# A minibinder against an Aha1-like domain

A tryptophan, set between an alanine and an aspartate on a β-strand, is the landmark of the surface examined here. It belongs to the target, an Activator of Hsp90 ATPase homologue 1/2-like C-terminal domain-containing protein from Actinomycetes.

Target sequence, possibly a single domain of the protein: MTDPIEEGTAEHRGDAYVRHYLLRLPRPVEDVWPVLASAEGLAEWLAPAEPFEPRLGGAVGLRLPDGPAEGRITAWDVERVAEYTVRGRGRIRFHLEPGRPTGTTVRFTHESAEDRDPGWRDRFERLLGSVAQVPDDGP

Starting minibinder, 78 residues: MKLLKTKKFKIDGHEFEIELYDDGMIFYTELDYDPKEEGDDLHITSLELFRDGDKYYVDVYYRKDPDKPDRYYIDFNN

All structures and binding outcomes here are computed estimates, and none has been measured. Each variant is made from, and compared with, the best design so far, called the template. Substitutions are always in the binder, and residues of the target are labelled as such.

## The binder's third strand

The first variant combines F27M, Y28R and E30D on the third strand with I44L in a loop, and it comes out behind in the prediction. Neither it nor the starting design can be placed reliably on the target, so contacts cannot explain the difference. The starting design remains the template.

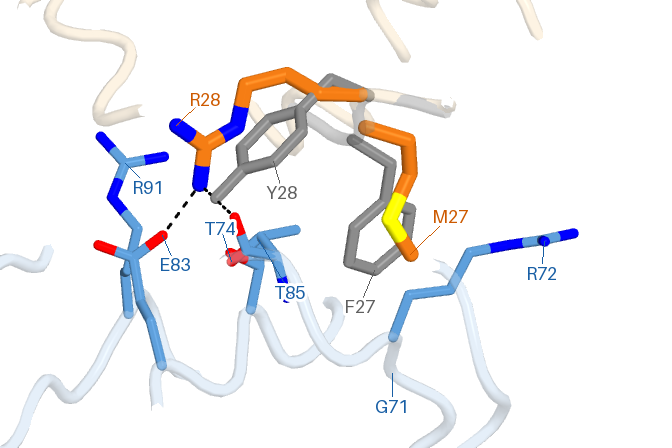
Y28R and F27M are overlaid near target Arg72, Thr74 and Thr85, with old side chains gray, new ones orange and target residues blue. The close-ups each come from a single predicted structure, whose polar contacts are dashed; the description keeps to bonds found in a majority of the models.

With F27W, Y28A, R63H and P66L, the modelled interface improves greatly, and the binder takes up a defined position. Trp27 lies against target Arg72, Thr74 and Thr85, while Ala28 just grazes target Leu56 and Gly57. In a binder loop, His63 packs and hydrogen-bonds with target Asp77 and Arg80, and Leu66 rests against the same arginine.

An indole offers a broad face to an arginine, and removing binder Arg63 may relieve repulsion from target Arg80, though no substitution can be credited alone. All four pass into the new template.

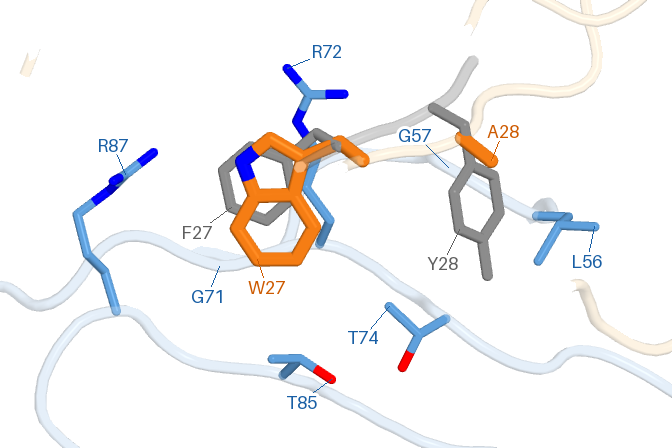
F27W and Y28A are shown with target Leu56, Gly57, Arg72, Thr74 and Thr85.

F16R, E19D and Y33M together are predicted to be very harmful, leaving no dependable placement. In the template, Phe16 touches target Leu56, Glu19 forms a salt bridge from the second strand to target Arg72, and the loop residue Tyr33 lies against target Arg55. Aspartate may be too short for that bridge, and arginine is probably a poor partner for the leucine.

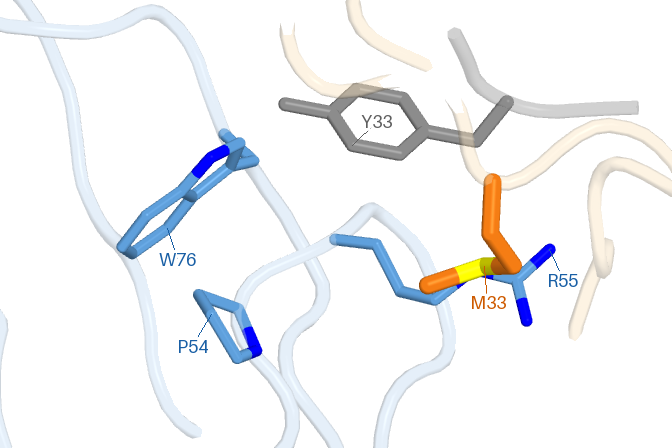
Y33M is overlaid beside target Pro54, Arg55 and Trp76.

The variant carrying M25Q, E30K and L47M falls far behind in the prediction and has no settled binding mode. Met25 and Leu47 make only glancing contact in the template, while Glu30 shares a main-chain hydrogen bond with target Leu56. Lysine could form that bond too, so the trouble may lie in bringing a positive charge near target Arg55.

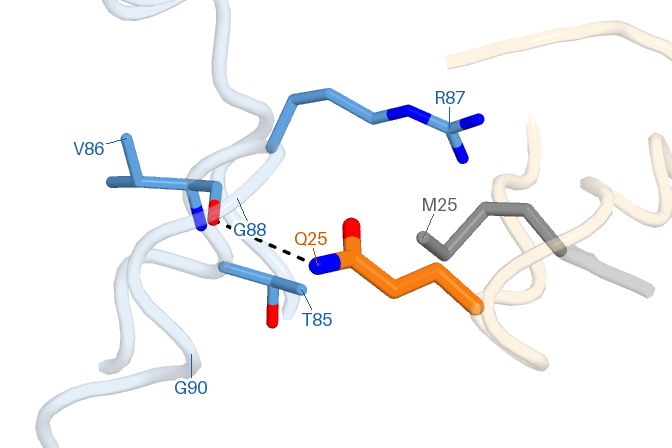
M25Q appears with target Thr85, Val86 and Arg87.

## Around target Arg80 and Arg87

The modelled interface deteriorates with W27F, H43M and H63A. The binder shifts, and Phe27 meets target Val81, Arg93 and His95 instead of the tryptophan's partners. Met43 trades a hydrogen bond to the backbone of target Trp76 for contact with target Arg55, and Ala63 loses hold of target Asp77 and Arg80. Binder Glu38 and Thr45 also lose contacts, suggesting that the replaced side chains help position the whole binder.

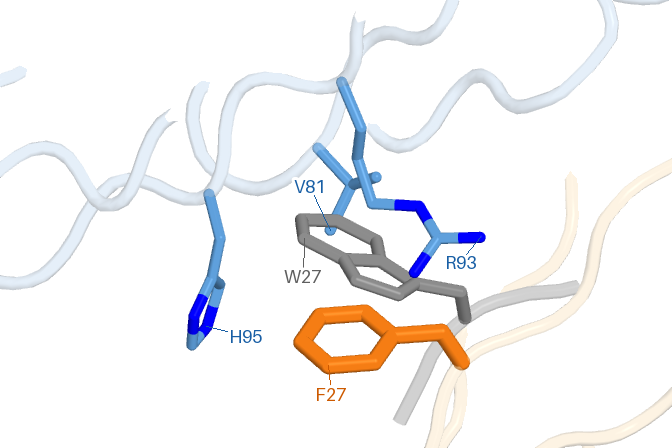
W27F is overlaid near target Val81, Arg93 and His95.

D23N, M25Y and Y33Q come out far behind in the prediction, with no trustworthy arrangement of the complex. The template's Asp23 forms a salt bridge from a loop to target Arg87, which neutral asparagine cannot reproduce. Tyrosine at position 25 may crowd the same arginine, and Gln33 lacks the ring that lies against target Arg55.

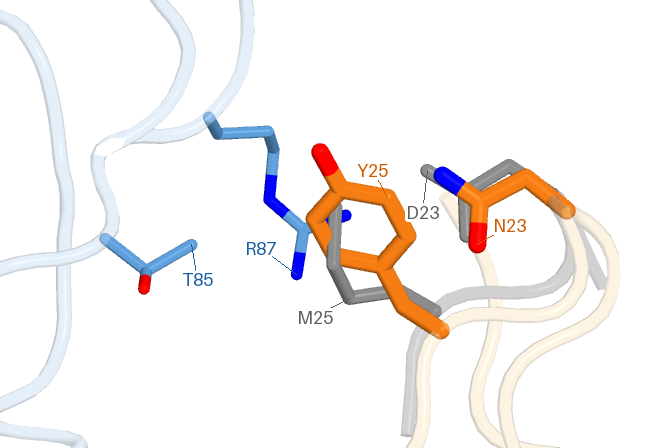
M25Y and D23N are overlaid beside target Thr85 and Arg87.

## The fourth strand and its surroundings

Combining Y21W, S46R and L47K is predicted to be strongly harmful, and the binder no longer docks convincingly. In the template, Ser46 on the fourth strand fits against target Ala75, Leu47 brushes target Thr74, and Tyr21 brushes target Arg87. Long cationic side chains plausibly suit neither the space nor the charge of this arginine-rich surface.

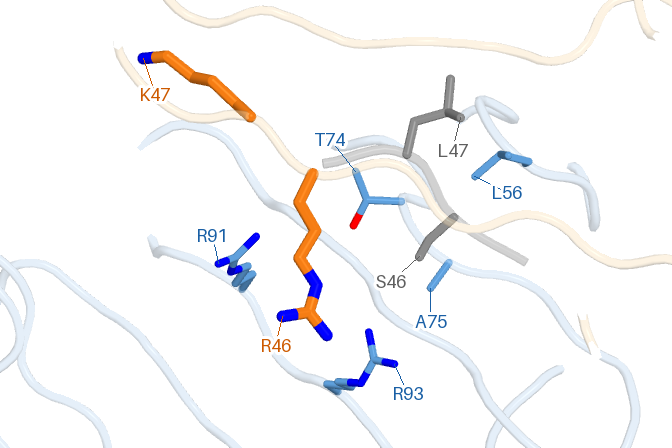
S46R and L47K are overlaid near target Thr74, Ala75, Arg91 and Arg93.

With S46G and D75N, the modelled interface deteriorates. Gly46 only skims target Ala75 and its surroundings, and binder position 75 has no lasting contact in either form. Leu47 gains a main-chain hydrogen bond with target Thr74, and Glu48 a salt bridge with target Arg91, but Trp27, Thr29 and His43 each give up a contact. Glycine may let the strand settle differently at the expense of the surrounding fit.

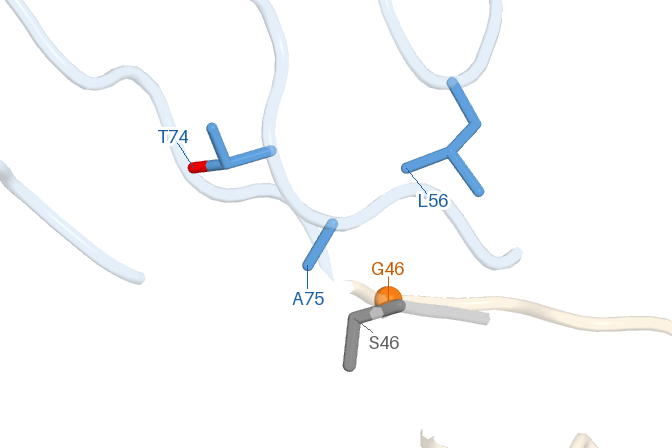
S46G is shown with target Leu56, Thr74 and Ala75.

The prediction puts Y21R, A28I and L66K far behind the template and finds no reliable placement. Arg21 would bring positive charge toward target Arg87, and Lys66 would do likewise where leucine rests on target Arg80. Repulsion is a reasonable inference, although branched Ile28 may also fit poorly beside target Leu56 and Gly57.

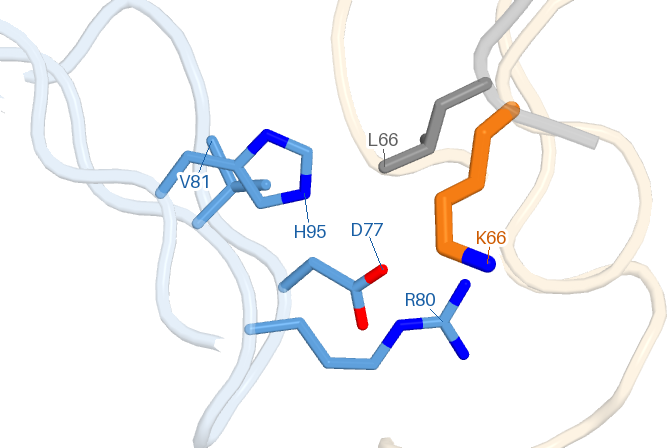
L66K appears with target Asp77, Arg80 and Val81.

## The target's loops at Val78 and Leu56

M25V with E38Q is predicted to be helpful. Val25 packs against target Arg87, which methionine hardly reaches. In a binder loop, Gln38 keeps the contact with target Val78 and adds a hydrogen bond to its backbone. Valine favors β-strands, and an amide can donate a hydrogen bond where a carboxylate cannot, so either substitution may contribute. Both join the template.

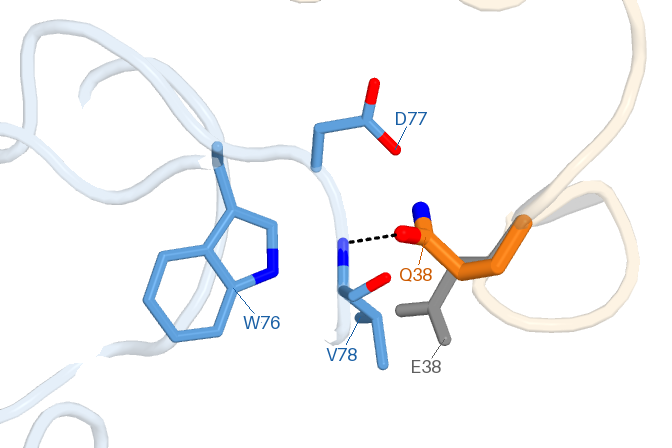
E38Q is shown beside target Trp76, Asp77 and Val78.

The variant with E30M, L42D and L49I comes out ahead in the prediction. Met30 preserves the main-chain hydrogen bond with target Leu56 and adds nonpolar packing against that leucine. This is a plausible source of the gain, since positions 42 and 49 have no persistent target contact before or after, but it is not tested alone.

Some hydrogen bonds disappear, including those from His43 to target Trp76 and from Thr45 to target Asp77, so they appear dispensable. The template now carries all three substitutions.

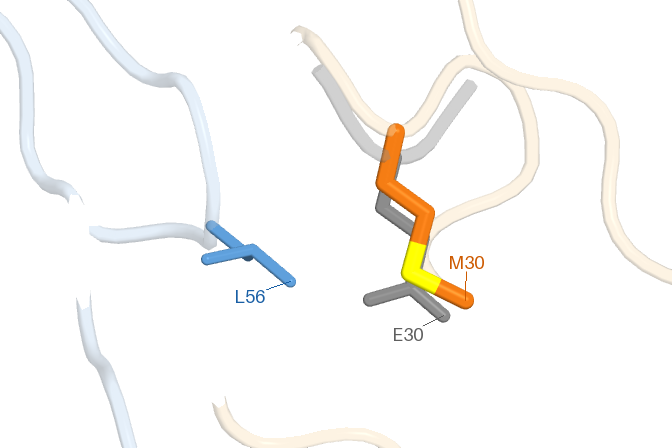
E30M is shown with target Leu56.

## The aromatic side chains and their neighbors

The modelled interface deteriorates sharply with M1Q, E19Y, W27M and A28M, and its geometry becomes uncertain. In the template, target Arg72 receives both a salt bridge from Glu19 and packing from Trp27. Removing the charge and the ring together may explain the result. The variant also replaces Met1, which touches target Arg87, and adds bulk near target Gly57.

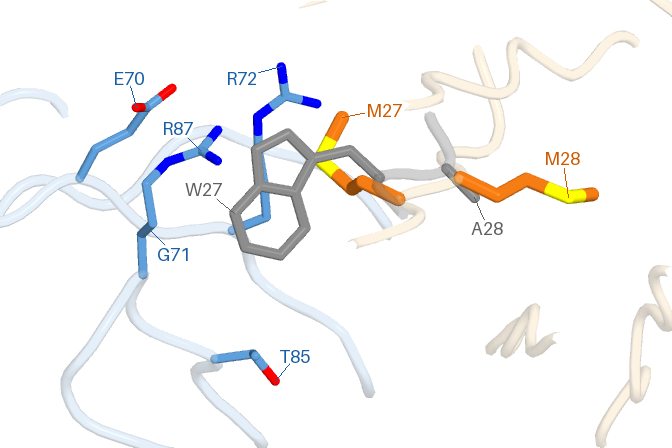
W27M and A28M are overlaid near target Gly71, Arg72 and Thr85.

F16W, A28E, Y33F and L66A are predicted to be very harmful as a set. Trp16 makes fuller contact with target Leu56, but Met30 loses both its packing and its main-chain bond there, perhaps displaced by the larger ring. Phe33 keeps target Arg55 but loses target Trp76, and Ala66 no longer reaches target Arg80. Glu28, like alanine, merely grazes target Gly57.

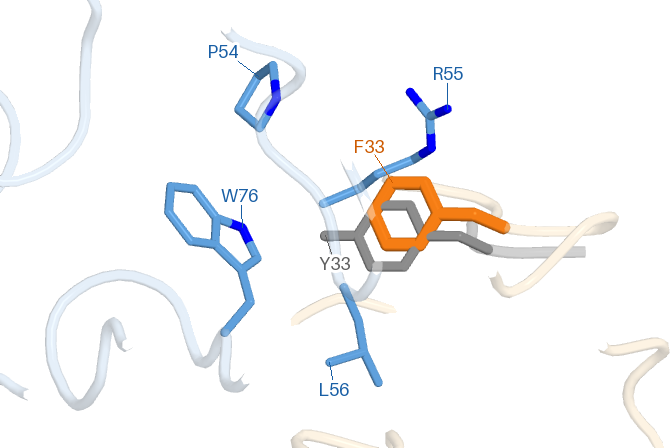
Y33F appears with target Arg55, Leu56 and Trp76.

## The target segment from Thr74 to Val81

W27F, T45L and H63A leave the binder far behind in the prediction. Leu45 retains the main-chain bond with target Trp76 and extends its packing to target Ala75 and Val81, while Phe27 keeps target Arg72 and exchanges target Gly71 for Arg87. Ala63, however, holds only a backbone hydrogen bond to target Arg80, and Leu66 leaves that arginine. The added nonpolar contact apparently cannot offset these losses.

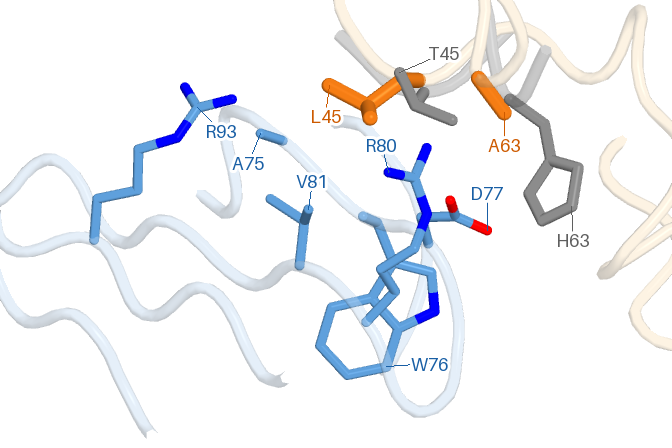
T45L and H63A are shown with target Ala75, Trp76, Asp77, Arg80 and Val81.

Under I44T, S46V and L66H, the modelled interface deteriorates greatly and the binder shifts. Position 44 stays marginal, but Val46 lacks serine's fit against target Ala75, and His66 finds no stable partner. His63 also loses its packing and backbone bond with target Arg80, which suggests that positions 63 and 66 support one another.

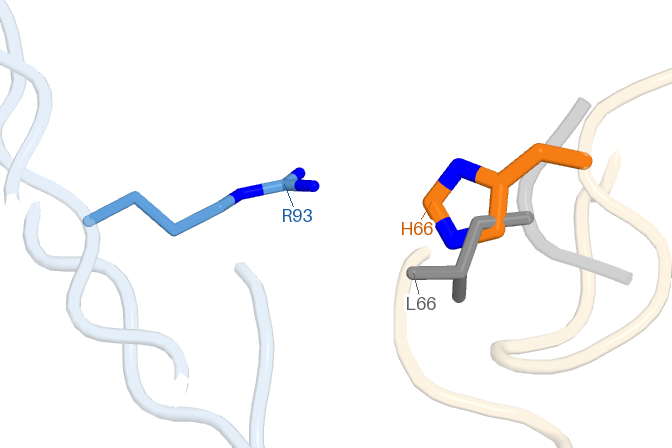
L66H is overlaid near target Arg93.

The combination of Y21D, V25A, S46D and L66Q is predicted to be severely harmful, with no credible docked arrangement. In the template, Tyr21 and Val25 lie against target Arg87, Ser46 against target Ala75, and Leu66 against target Arg80. Added acids might seem suited to a basic surface, yet here they appear to be no substitute for close packing.

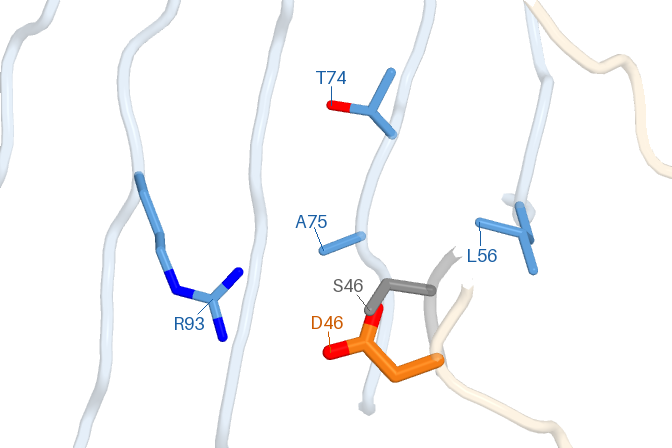
S46D is overlaid beside target Leu56, Thr74 and Ala75.

A variant bearing W27F, Y33F, E48H and H63A comes out behind in the prediction and binds in a different modelled orientation. Phe27 moves to target Val81, Arg93 and His95, and Phe33 to target Arg72 and Thr85. His48 hydrogen-bonds to target Asp77, which Ala63 no longer touches. Because W27F always travels with H63A, their effects cannot be separated.

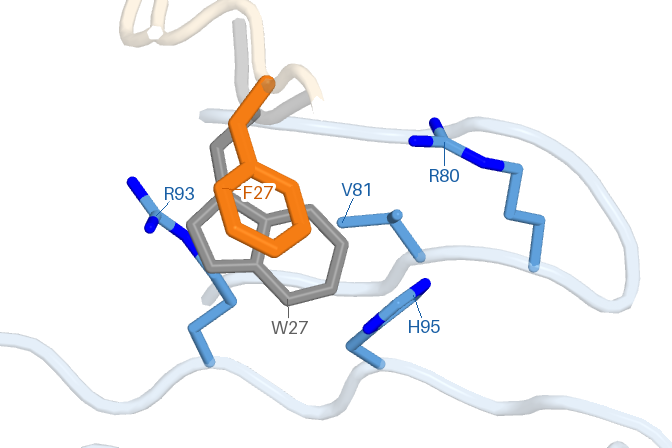
W27F is overlaid among target Arg80, Val81, Arg93 and His95.

E19T with L66Q is predicted to be harmful. Thr19 loses the salt bridge to target Arg72, and Gln66 exchanges packing on target Arg80 for a hydrogen bond to target Asp77. Met30 also stops packing against target Leu56. The new polar contact seems too little to repay these losses.

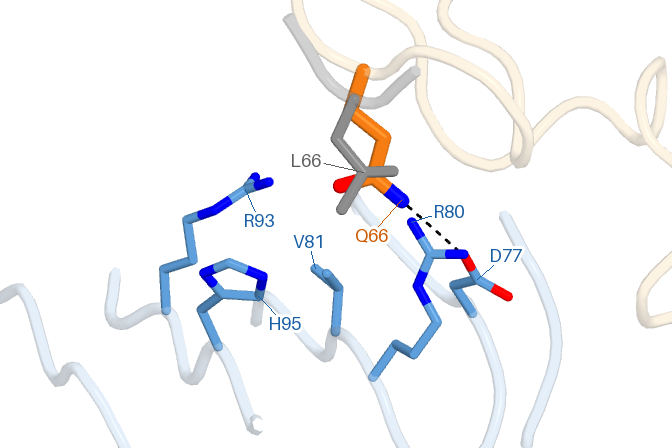
L66Q appears with target Asp77, Arg80 and Val81.

With A28Y, Y33F and H63F, the modelled interface deteriorates. Tyr28 gains packing on target Leu56, Gly57 and Thr74 and a hydrogen bond to the threonine's backbone, so a large residue can fit here. Phe33 keeps the tyrosine's contacts. Phe63 lies against target Arg80 and Val81 without histidine's hydrogen bonds, and Leu66 loses that arginine, making this loop a likely source of the decline.

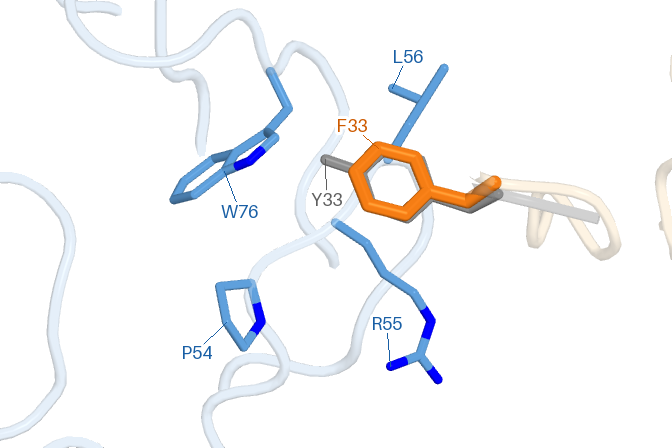
Y33F is shown with target Pro54, Arg55, Leu56 and Trp76.

## The interface as a whole

The best design overall is the template carrying M25V, F27W, Y28A, E30M, E38Q, L42D, L49I, R63H and P66L. It comes out far ahead of the starting design in the prediction, with a confidently modelled interface.

Final sequence: MKLLKTKKFKIDGHEFEIELYDDGVIWATMLDYDPKEQGDDDHITSLEIFRDGDKYYVDVYYHKDLDKPDRYYIDFNN

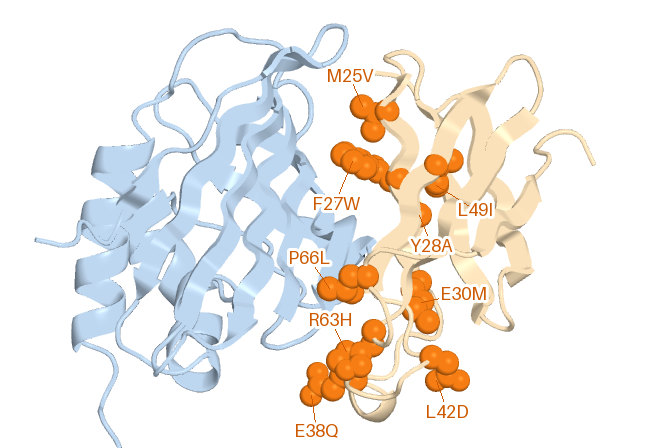
The whole complex shows the target in pale blue and the binder in pale orange, with side chains that differ from the start as orange spheres.

The predictions favor a binder that meets the target's arginines with both charge and packing. Target Arg72 takes a salt bridge from Glu19, a broad ring from Trp27 and a hydrogen bond from Thr29. Target Arg87 pairs with Asp23 amid Met1, Tyr21 and Val25. Target Arg80 is served by nonpolar Leu66 and by His63, a polar ring that also hydrogen-bonds to target Asp77.

The favored design also keeps main-chain hydrogen bonds from Met30 to target Leu56 and from Thr45 to target Trp76. Around these it places a nonpolar side chain at position 30, a tyrosine at 33 against target Arg55 and Trp76, an amide at 38 beside target Val78, and a small serine at 46 against target Ala75.

Since every variant changes several residues, these preferences remain inferences. Within that limit, the predictions disfavor new positive charge near the target's arginines, shortening or neutralizing the bridging acids, and giving up Trp27, Ser46, His63 or Leu66, even when new contacts appear in exchange.